User: How does this starting antibody Fv sit on its target, an archaeal DUF5611 domain-containing protein?

Target: MRAYELRRGHGKNLEGDRLRVLAAEAFGSATVEDGKVVASFGAIEKLVAWTDGKQLFVDLTMKPGVPDALATETITRNNRFLEAATGHTAKERAKKAQEAAKKGGA

Starting design: VH: QVQLVQSGAEVKKPGASVKVSCKASGYTFTDYLLEWVRQAPRQGLEWMGEINPGKGETRLNQKFKDRVTMTRDTSTSTVYMELSSLRSEDTAVYYCARTVIFIPFLYWGQGTLVTVSS VL: DIVMTQTPLSLSVTPGQPASISCRSSQSLLKGDFFTMLYWYLHKPGQPPQLLIYEVSNRASGVPDRFSGSGSGTDFTLKISRVEAEDVGVYYCMQGAQVPYTFGGGTKVEIK

The two are predicted to dock like this:
């Protein structure tokens, strides 16, 4: 499970059915199970996403051994989903991850 | 089944060049990247670079950029790694390996010993 | 370049006992927000290296379940629950997150 910070004010863009719609736009389809958005595509066997209005939470089960083209497309679609859902680009999220890794000392 | 068969061992003098071949079989040659990795005696593994056999494009470890050339021949399903201006520290076993980006170095060639002696 | 640091440099293990190898990266190995590009290889004398674990914790085909990988961020661990004679060799972690791909310095495992 990963937690992503939302850009200030972005949480309202996820209210109601909007998170499911964003996942469906990125991955081709999405459902809701127990109040959480569920999708799959390519190298993602199961994506489960939800929000508390401050963060986006994503839990992933990955398929091993998919063709490279499909894995690359999976990254592209996931970047579109996360940017739409969080308001942060892939670059911004990568920078935050590197900063957290340095500060965590782990 | 995937096989990578490399050319035989070589003995070279400092300043010479060596060209190691790696013949692929058991899959569509142009669909997968091929990597070159070496190991000098009593040392760890070192990535040298990769080639996309479909397009001929390469990504090289900067350490070797000016001395290494990687090419391929799609008609024989063979890649080549040429290392020039050889030094004694280039004595190593050189491996080719096929990579899926998310499962790198899954299939390896048998290795080619290159000995550089003065 | 991402530096991969392995500890210990060597292990001498009684057969049937567990072994644990640590690998630390100088940077996050995350790609595409969910692939942690951390891999484990075993290099036995006279053979090419063989893949054991891909993406932190996934066993490659044919690898016994006594091998397990774990970790997150920059800290990773390979565990062998019960070491057997065929497990002897040098273990390497490797990062595939950015070029140049880099290996740890290796951990030699031997039977005492």
């Amino acid at each position: 499970m990963r937690a992503y910070e939302l850009r200030r004010g972005h949480g309202k863009n996820l209210e109601g059915d909007r998170l499911r719609v964003l996942a469906a736009e990125a991955f081709g389809s999405a459902t809701v199970e127990d109040g959480k958005v569920v999708a799959s595509f390519g190298a993602i066997e199961k994506l489960v996403a939800w929000t508390d209005g401050k963060q986006l939470f994503v839990d992933l089960t990955m398929k091993p051994g998919v063709p490279d083209a499909l894995a690359t497309e999976t990254i592209t679609r996931n970047n579109r989903f996360l940017e739409a859902a969080t308001g942060h680009t892939a670059k911004e999220r990568a920078k935050k991850a590197q900063e957290a890794a340095k500060k965590g000392g782990a | 089944q995937v096989q990578l068969v490399q050319s035989g061992a070589e003995v070279k003098k400092p300043g010479a060049s060596v060209k190691v071949s790696c013949k692929a079989s058991g899959y569509t040659f142009t669909d997968y990247l091929l990597e070159w990795v070496r190991q000098a005696p009593r040392q760890g593994l070192e990535w040298m670079g990769e080639i996309n056999p479909g397009k001929g494009e390469t990504r090289l470890n900067q350490k070797f950029k000016d001395r290494v050339t990687m090419t391929r021949d799609t008609s024989t399903s063979t890649v080549y790694m040429e290392l020039s201006s050889l030094r004694s520290e280039d004595t190593a076993v050189y491996y080719c390996a096929r990579t899926v980006i998310f499962i790198p170095f899954l299939y390896w060639g048998q290795g080619t010993l290159v000995t550089v002696s003065s | 370049d991402i530096v991969m640091t392995q500890t210990p440099l060597s292990l001498s293990v009684t057969p049937g006992q567990p072994a644990s190898i640590s690998c630390r990266s100088s940077q996050s190995l995350l790609k595409g927000d969910f692939f942690t590009m951390l891999y484990w290889y075993l290099h036995k004398p006279g053979q090419p290296p063989q893949l054991l674990i891909y993406e932190v914790s996934n066993r490659a085909s044919g690898v016994p379940d006594r091998f397990s990988g774990s970790g997150s961020g920059t800290d990773f661990t390979l565990k062998i629950s019960r070491v057997e004679a065929e497990d002897v060799g040098v273990y390497y972690c490797m990062q595939g997150a950015q070029v140049p791909y880099t290996f740890g310095g290796g951990t030699k495992v031997e039977i005492k």

Reply: It uses mainly two loops. In CDR-L1, light F34 and F35 lie against a hydrophobic patch around target M62 and I75, while light D33 forms a salt bridge with target R93. In CDR-H3, heavy V100, I101 and F102 follow the target helix carrying D68, A71 and I75. Numbering is sequential along each chain.

All structures and binding changes here come from computational prediction, with nothing measured in a lab.

User: What does light D33E do to this template?

Reply: Predicted binding is much weaker. The aspartate pairs with target R93, touches Y4 and L82, and makes backbone hydrogen bonds to R2 and Y4. Glutamate keeps the charge, yet the variant cannot be placed reliably, so the extra length may not suit this pose. The template stays.

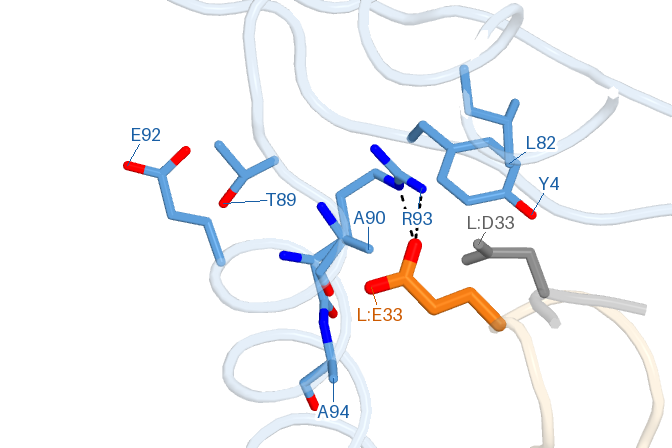
Light D33E near target Y4, L82 and R93, with the old side chain gray, the new one orange and target residues blue. The close-ups each come from a single predicted structure, whose polar contacts are dashed; a bond that most other predictions lack is treated as absent in the text.

User: What about light G32F, next door?

Reply: The modelled interface improves greatly. Glycine's backbone hydrogen bond to target N78 gives way to a ring resting on target I75, and the pose shifts. Heavy I101 reaches target A71, and heavy F102 reaches target A43 and M62, while light F34 leaves target T74 and light F35 leaves target I75. Better coverage of the hydrophobic patch probably accounts for the gain. This variant becomes the template.

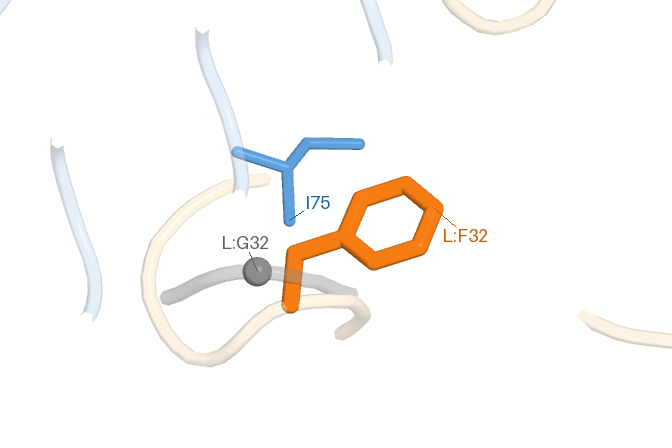
Light G32F beside target I75.

User: And light D33E on this new template?

Reply: Now predicted binding is stronger. Glutamate keeps the salt bridge to target R93 and the backbone hydrogen bond to Y4, and trades packing against Y4 for L82. The pose that comes with light F32 seems to accommodate the longer acid, so the same change can fare differently once a neighbour changes. The template now carries both.

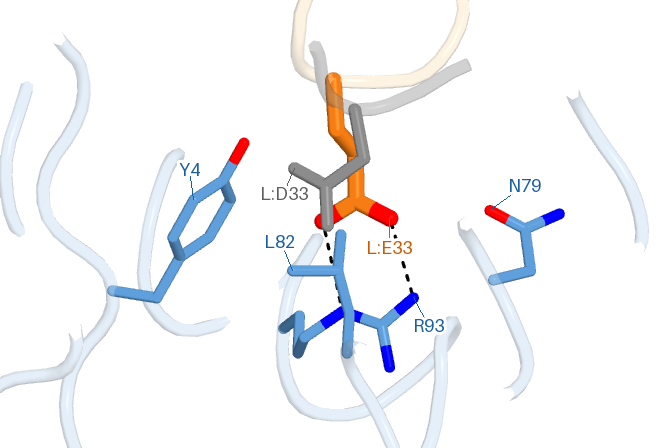
Light D33E among target Y4, N79, L82 and R93.

User: How does light F35T fare?

Reply: It is predicted to impair binding severely. The phenylalanine lies against target M62, whereas the small, polar threonine finds no lasting contact. Other contacts go too, including heavy F102 with target P64, suggesting that the ring helps seat both loops.

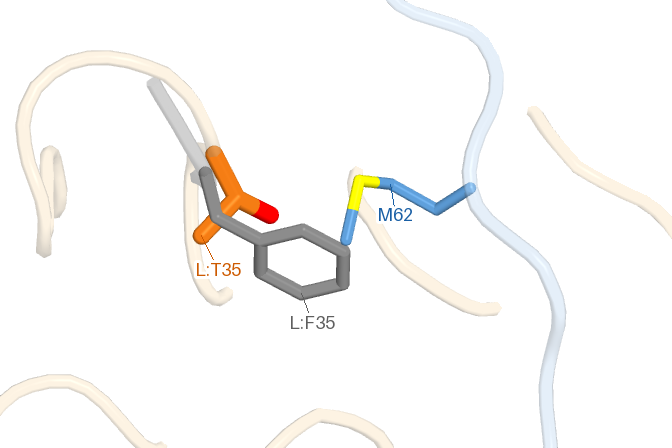
Light F35T beside target M62.

User: What happens with light F34H?

Reply: The modelled interface deteriorates sharply. Phenylalanine nestles among target L60, M62 and N78 and makes a backbone hydrogen bond to R2. With histidine, no dependable pose emerges. A smaller, more polar ring is probably a poor match for this largely nonpolar site.

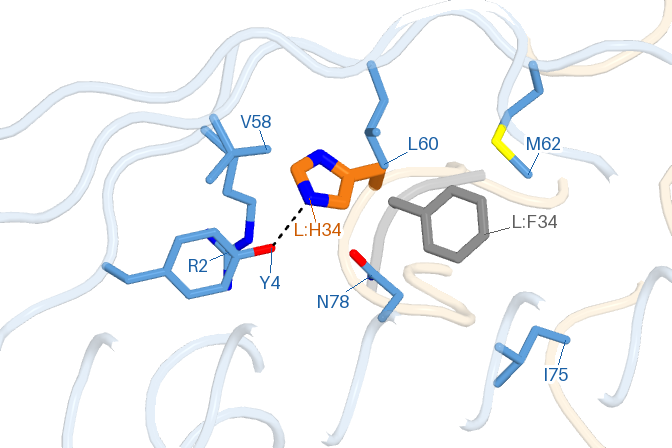
Light F34H with target R2, L60, M62 and N78.

User: In CDR-H3, what does heavy V100R do?

Reply: Predicted binding is far weaker. In the template, valine rests against target G65. Arginine touches target G65 and V66 and hydrogen bonds to their backbone, but heavy F102 loses target P64, and light F34 loses its backbone bond to target R2. The new bonds apparently do not repay the disturbance elsewhere.

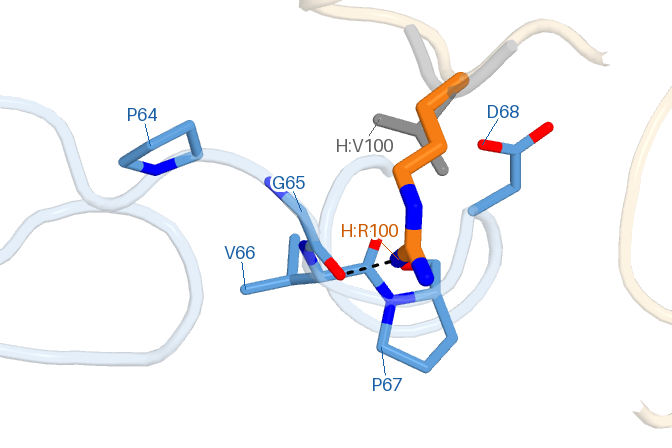
Heavy V100R along target P64 to D68.

User: And light F32R?

Reply: This change is predicted to impair binding heavily. The ring covers target I75, and with arginine the antibody has no trustworthy placement. Phenylalanine outperforms both glycine and arginine here, which points to a need for nonpolar surface more than size alone.

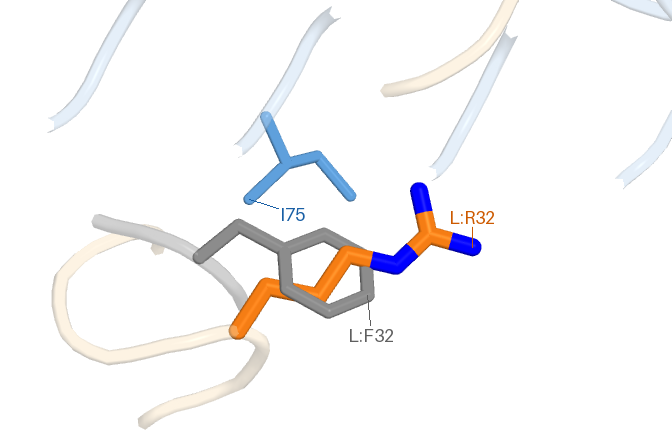
Light F32R next to target I75.

User: What about heavy D31I, in CDR-H1?

Reply: Predicted binding is weaker. Aspartate only grazes target D68, while isoleucine settles against target P67, and light E33 adds contacts with target R2 and Y4. These gains do not explain the decline.

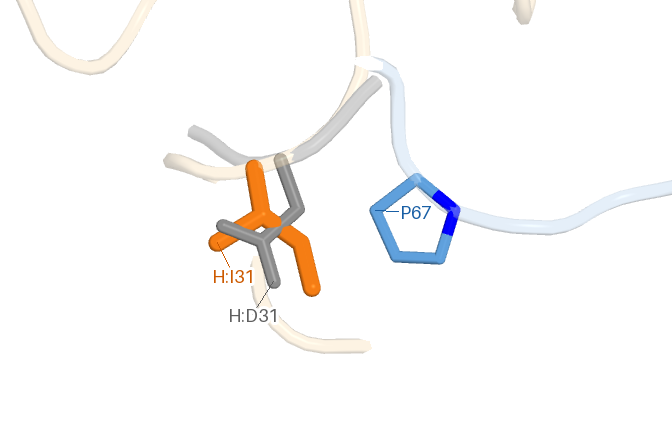
Heavy D31I beside target P67.

User: How does the framework change light Y54R turn out?

Reply: The modelled interface deteriorates badly. Although outside the CDRs, the tyrosine lies against target P64, and the arginine variant cannot be positioned with confidence. Aromatic rings pair well with proline, and a flexible, charged side chain likely cannot supply that flat face.

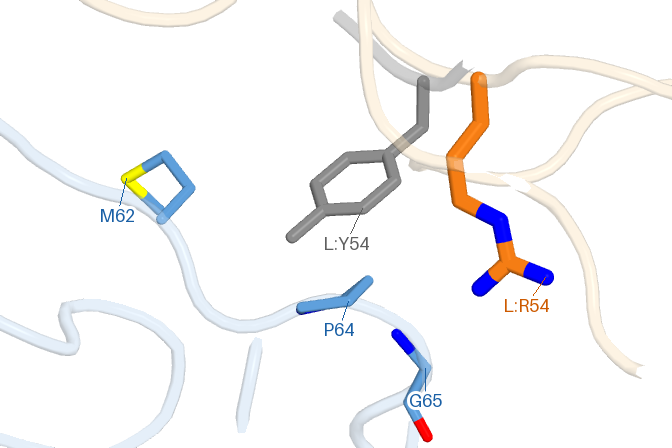
Light Y54R near target M62, P64 and G65.

User: What does heavy F102E do?

Reply: Predicted binding becomes much weaker. Phenylalanine sits in a hydrophobic hollow formed by target A43, M62, P64, A71 and I75. Glutamate leaves the pose uncertain, plausibly because it removes that packing and would bury a charge without a partner.

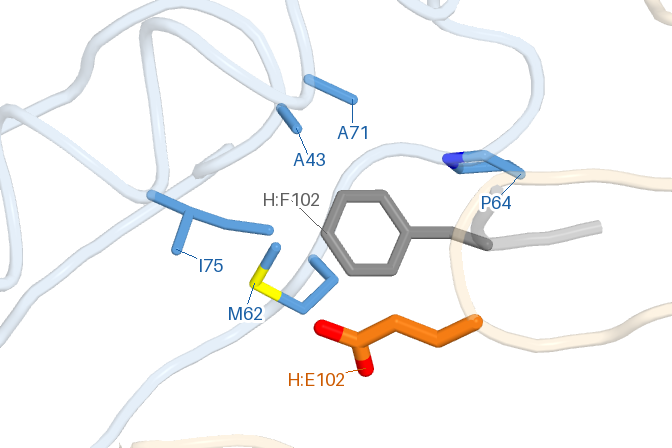
Heavy F102E among target A43, M62, P64, A71 and I75.

User: And heavy I101V?

Reply: It is predicted to impair binding. Valine keeps the backbone hydrogen bond to target D68 and the contact with A71, but loses isoleucine's packing against D68. Heavy D31 and Y32 gain hydrogen bonds to the target, while heavy V100, heavy F102 and light F34 lose contacts. The missing methylene may let the antibody settle differently.

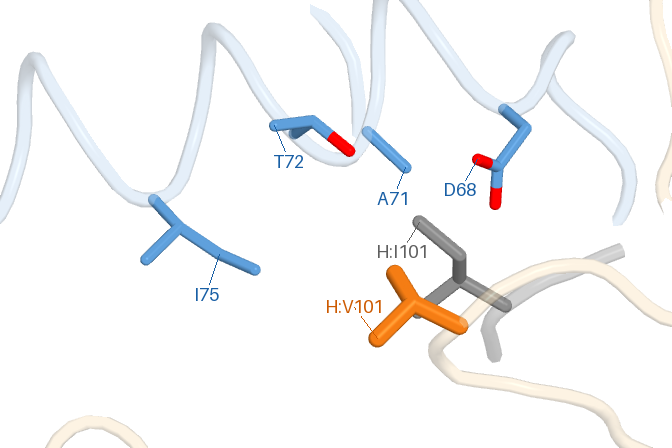
Heavy I101V beside target D68, A71, T72 and I75.

User: Back in CDR-L1, what about light L30Y?

Reply: The modelled interface deteriorates markedly. Leucine just brushes target R2. Tyrosine presses against it more fully, but the hydrogen bond from light T36 to that arginine disappears. The change may upset how the loop meets target R2.

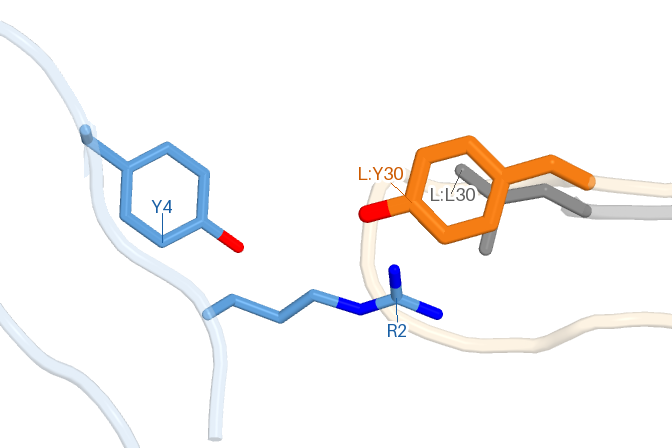
Light L30Y near target R2 and Y4.

User: How does light F35E compare with the template?

Reply: Its predicted binding is far weaker. The ring that covers target M62 is gone, and no reliable pose is found. Together with the threonine variant, this suggests that the methionine needs a sizeable nonpolar partner.

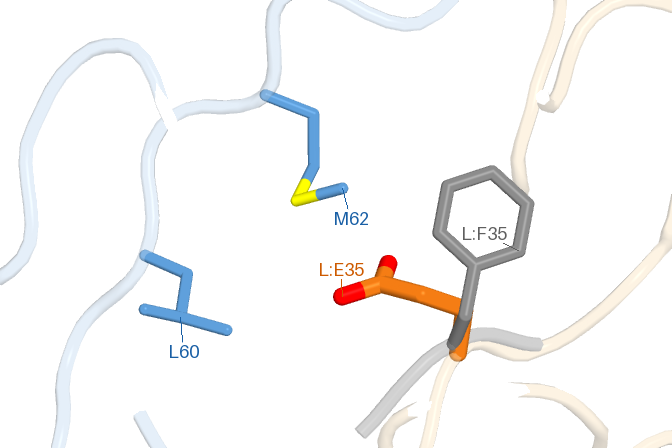
Light F35E, laid onto the template's pose, near target L60 and M62.

User: What happens with heavy V100I?

Reply: The modelled interface deteriorates. Isoleucine touches target G65 just as valine does, while light F34 loses its backbone bond to target R2. Arginine costs that bond too, so extra bulk here may nudge the other loop out of position.

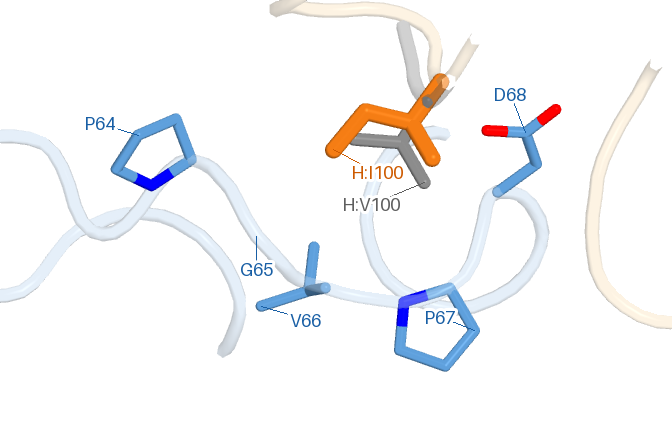
Heavy V100I along target P64 to D68.

User: And light E33V?

Reply: The change is predicted to impair binding greatly. Valine still touches target R93 but cannot form the salt bridge, and the backbone bond to Y4 and contact with L82 vanish. Light F34 also leaves target M62, and heavy F102 leaves target P64. The acid appears to anchor this edge of the interface.

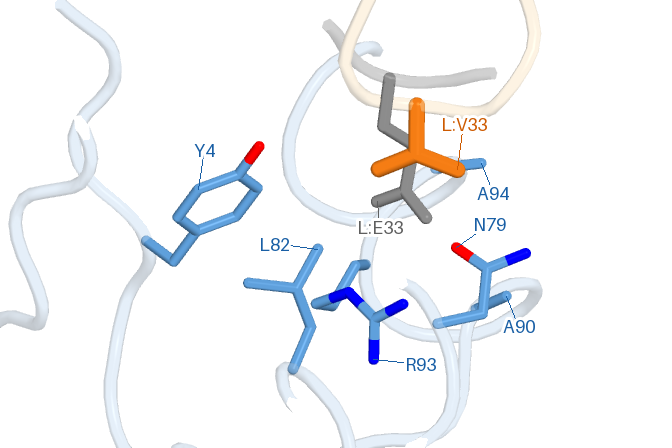
Light E33V among target Y4, L82 and R93.

User: What does light L30Q do?

Reply: Predicted binding is much weaker. Like leucine, glutamine only skims target R2. However, light F34 and T36 lose their hydrogen bonds to that arginine, while light E33 gains one. Tyrosine also costs the light T36 bond, so leucine may matter by supporting the loop's arrangement.

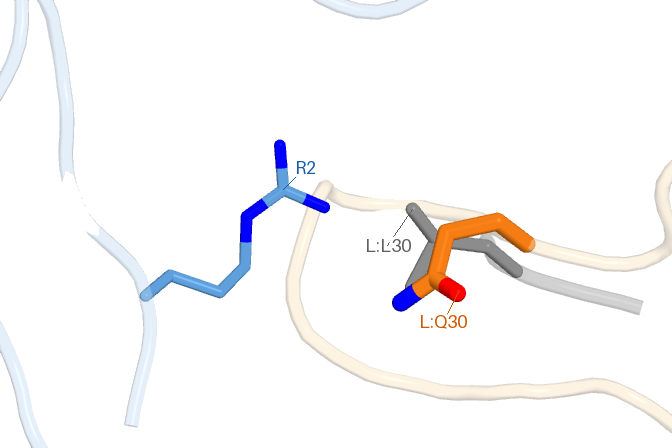
Light L30Q beside target R2.

User: How about heavy F102W?

Reply: The modelled interface deteriorates steeply. Tryptophan still meets target A43, M62, A71 and I75, but no longer P64. Heavy I101 loses its packing against target D68, and light F34 and T36 lose their bonds to target R2. Taken with the glutamate variant, this implies that the hollow selects for shape as well as hydrophobicity.

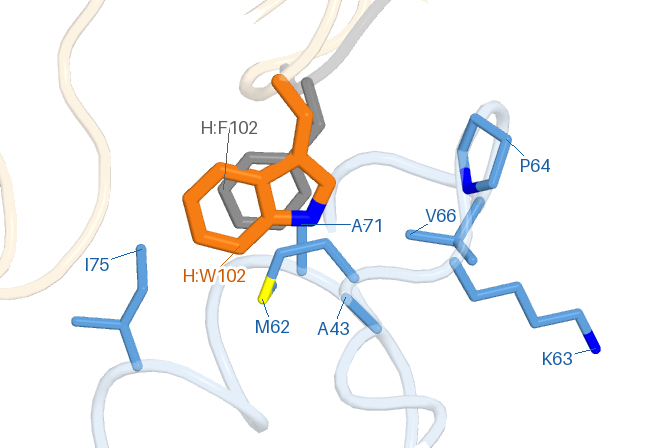
Heavy F102W among target A43, M62, P64, A71 and I75.

User: And heavy Y32V, in CDR-H1?

Reply: Predicted binding is far weaker. Tyrosine leans on target P67, whereas valine, probably too short, holds no consistent contact. Heavy V100 also loses target G65, and light F34 loses its backbone bond to target R2.

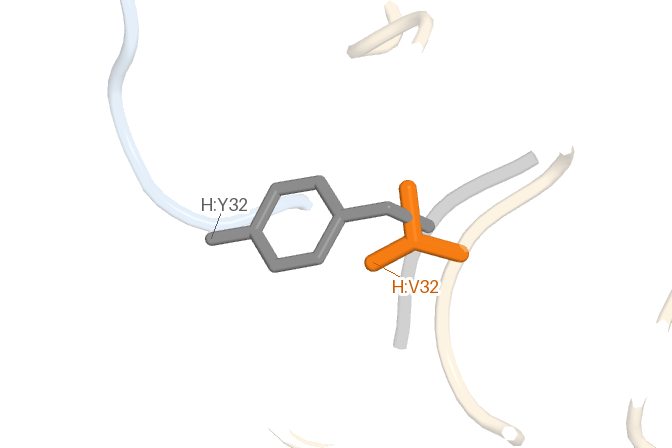
Heavy Y32V, with the old binder laid onto the new pose and no target residue near enough to draw.

User: Which design comes out best overall?

Reply: The template carrying light G32F and D33E. Its predicted binding is much stronger than the starting design's, and its interface is modelled with confidence.

Final design: VH: QVQLVQSGAEVKKPGASVKVSCKASGYTFTDYLLEWVRQAPRQGLEWMGEINPGKGETRLNQKFKDRVTMTRDTSTSTVYMELSSLRSEDTAVYYCARTVIFIPFLYWGQGTLVTVSS VL: DIVMTQTPLSLSVTPGQPASISCRSSQSLLKFEFFTMLYWYLHKPGQPPQLLIYEVSNRASGVPDRFSGSGSGTDFTLKISRVEAEDVGVYYCMQGAQVPYTFGGGTKVEIK

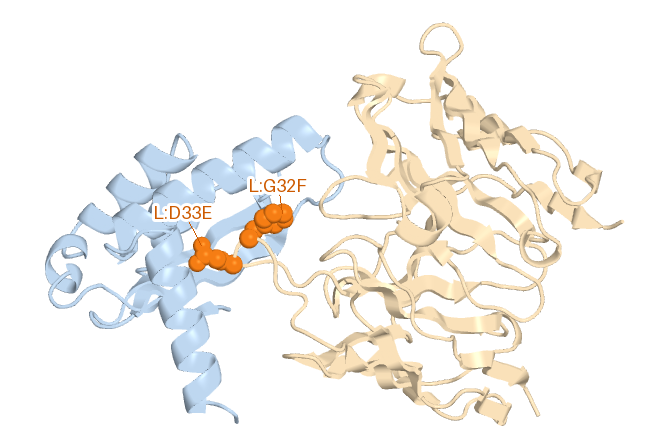
The final complex, with the target pale blue, the binder pale orange, and the side chains from light G32F and D33E as orange spheres.

User: What does this target want from a binder?

Reply: The predictions favor phenylalanines over the hydrophobic patch around target M62 and I75. Heavy F102 fills the hollow, light F32 covers target I75, light F34 meets target L60 and M62, and light F35 adds cover on that methionine. Tyrosines suit the nearby prolines, with light Y54 against target P64 and heavy Y32 against target P67. Heavy I103 also touches target P64, though no variant probes it.

At the polar edge, they favor an acid at light position 33 facing target R93: glutamate when light F32 is present, but aspartate beside the original glycine. Hydrogen bonds from CDR-L1 to target R2 and Y4, and from heavy I101 to target D68, complete the fit. Light L30 and heavy D31, V100 and I101 are each preferred over the replacements tried.

The predictions argue against swapping the interface rings for small, polar or charged side chains, enlarging heavy V100 or F102, or removing the acid opposite target R93. A new local contact is not enough to improve predicted binding, particularly when established contacts elsewhere are lost.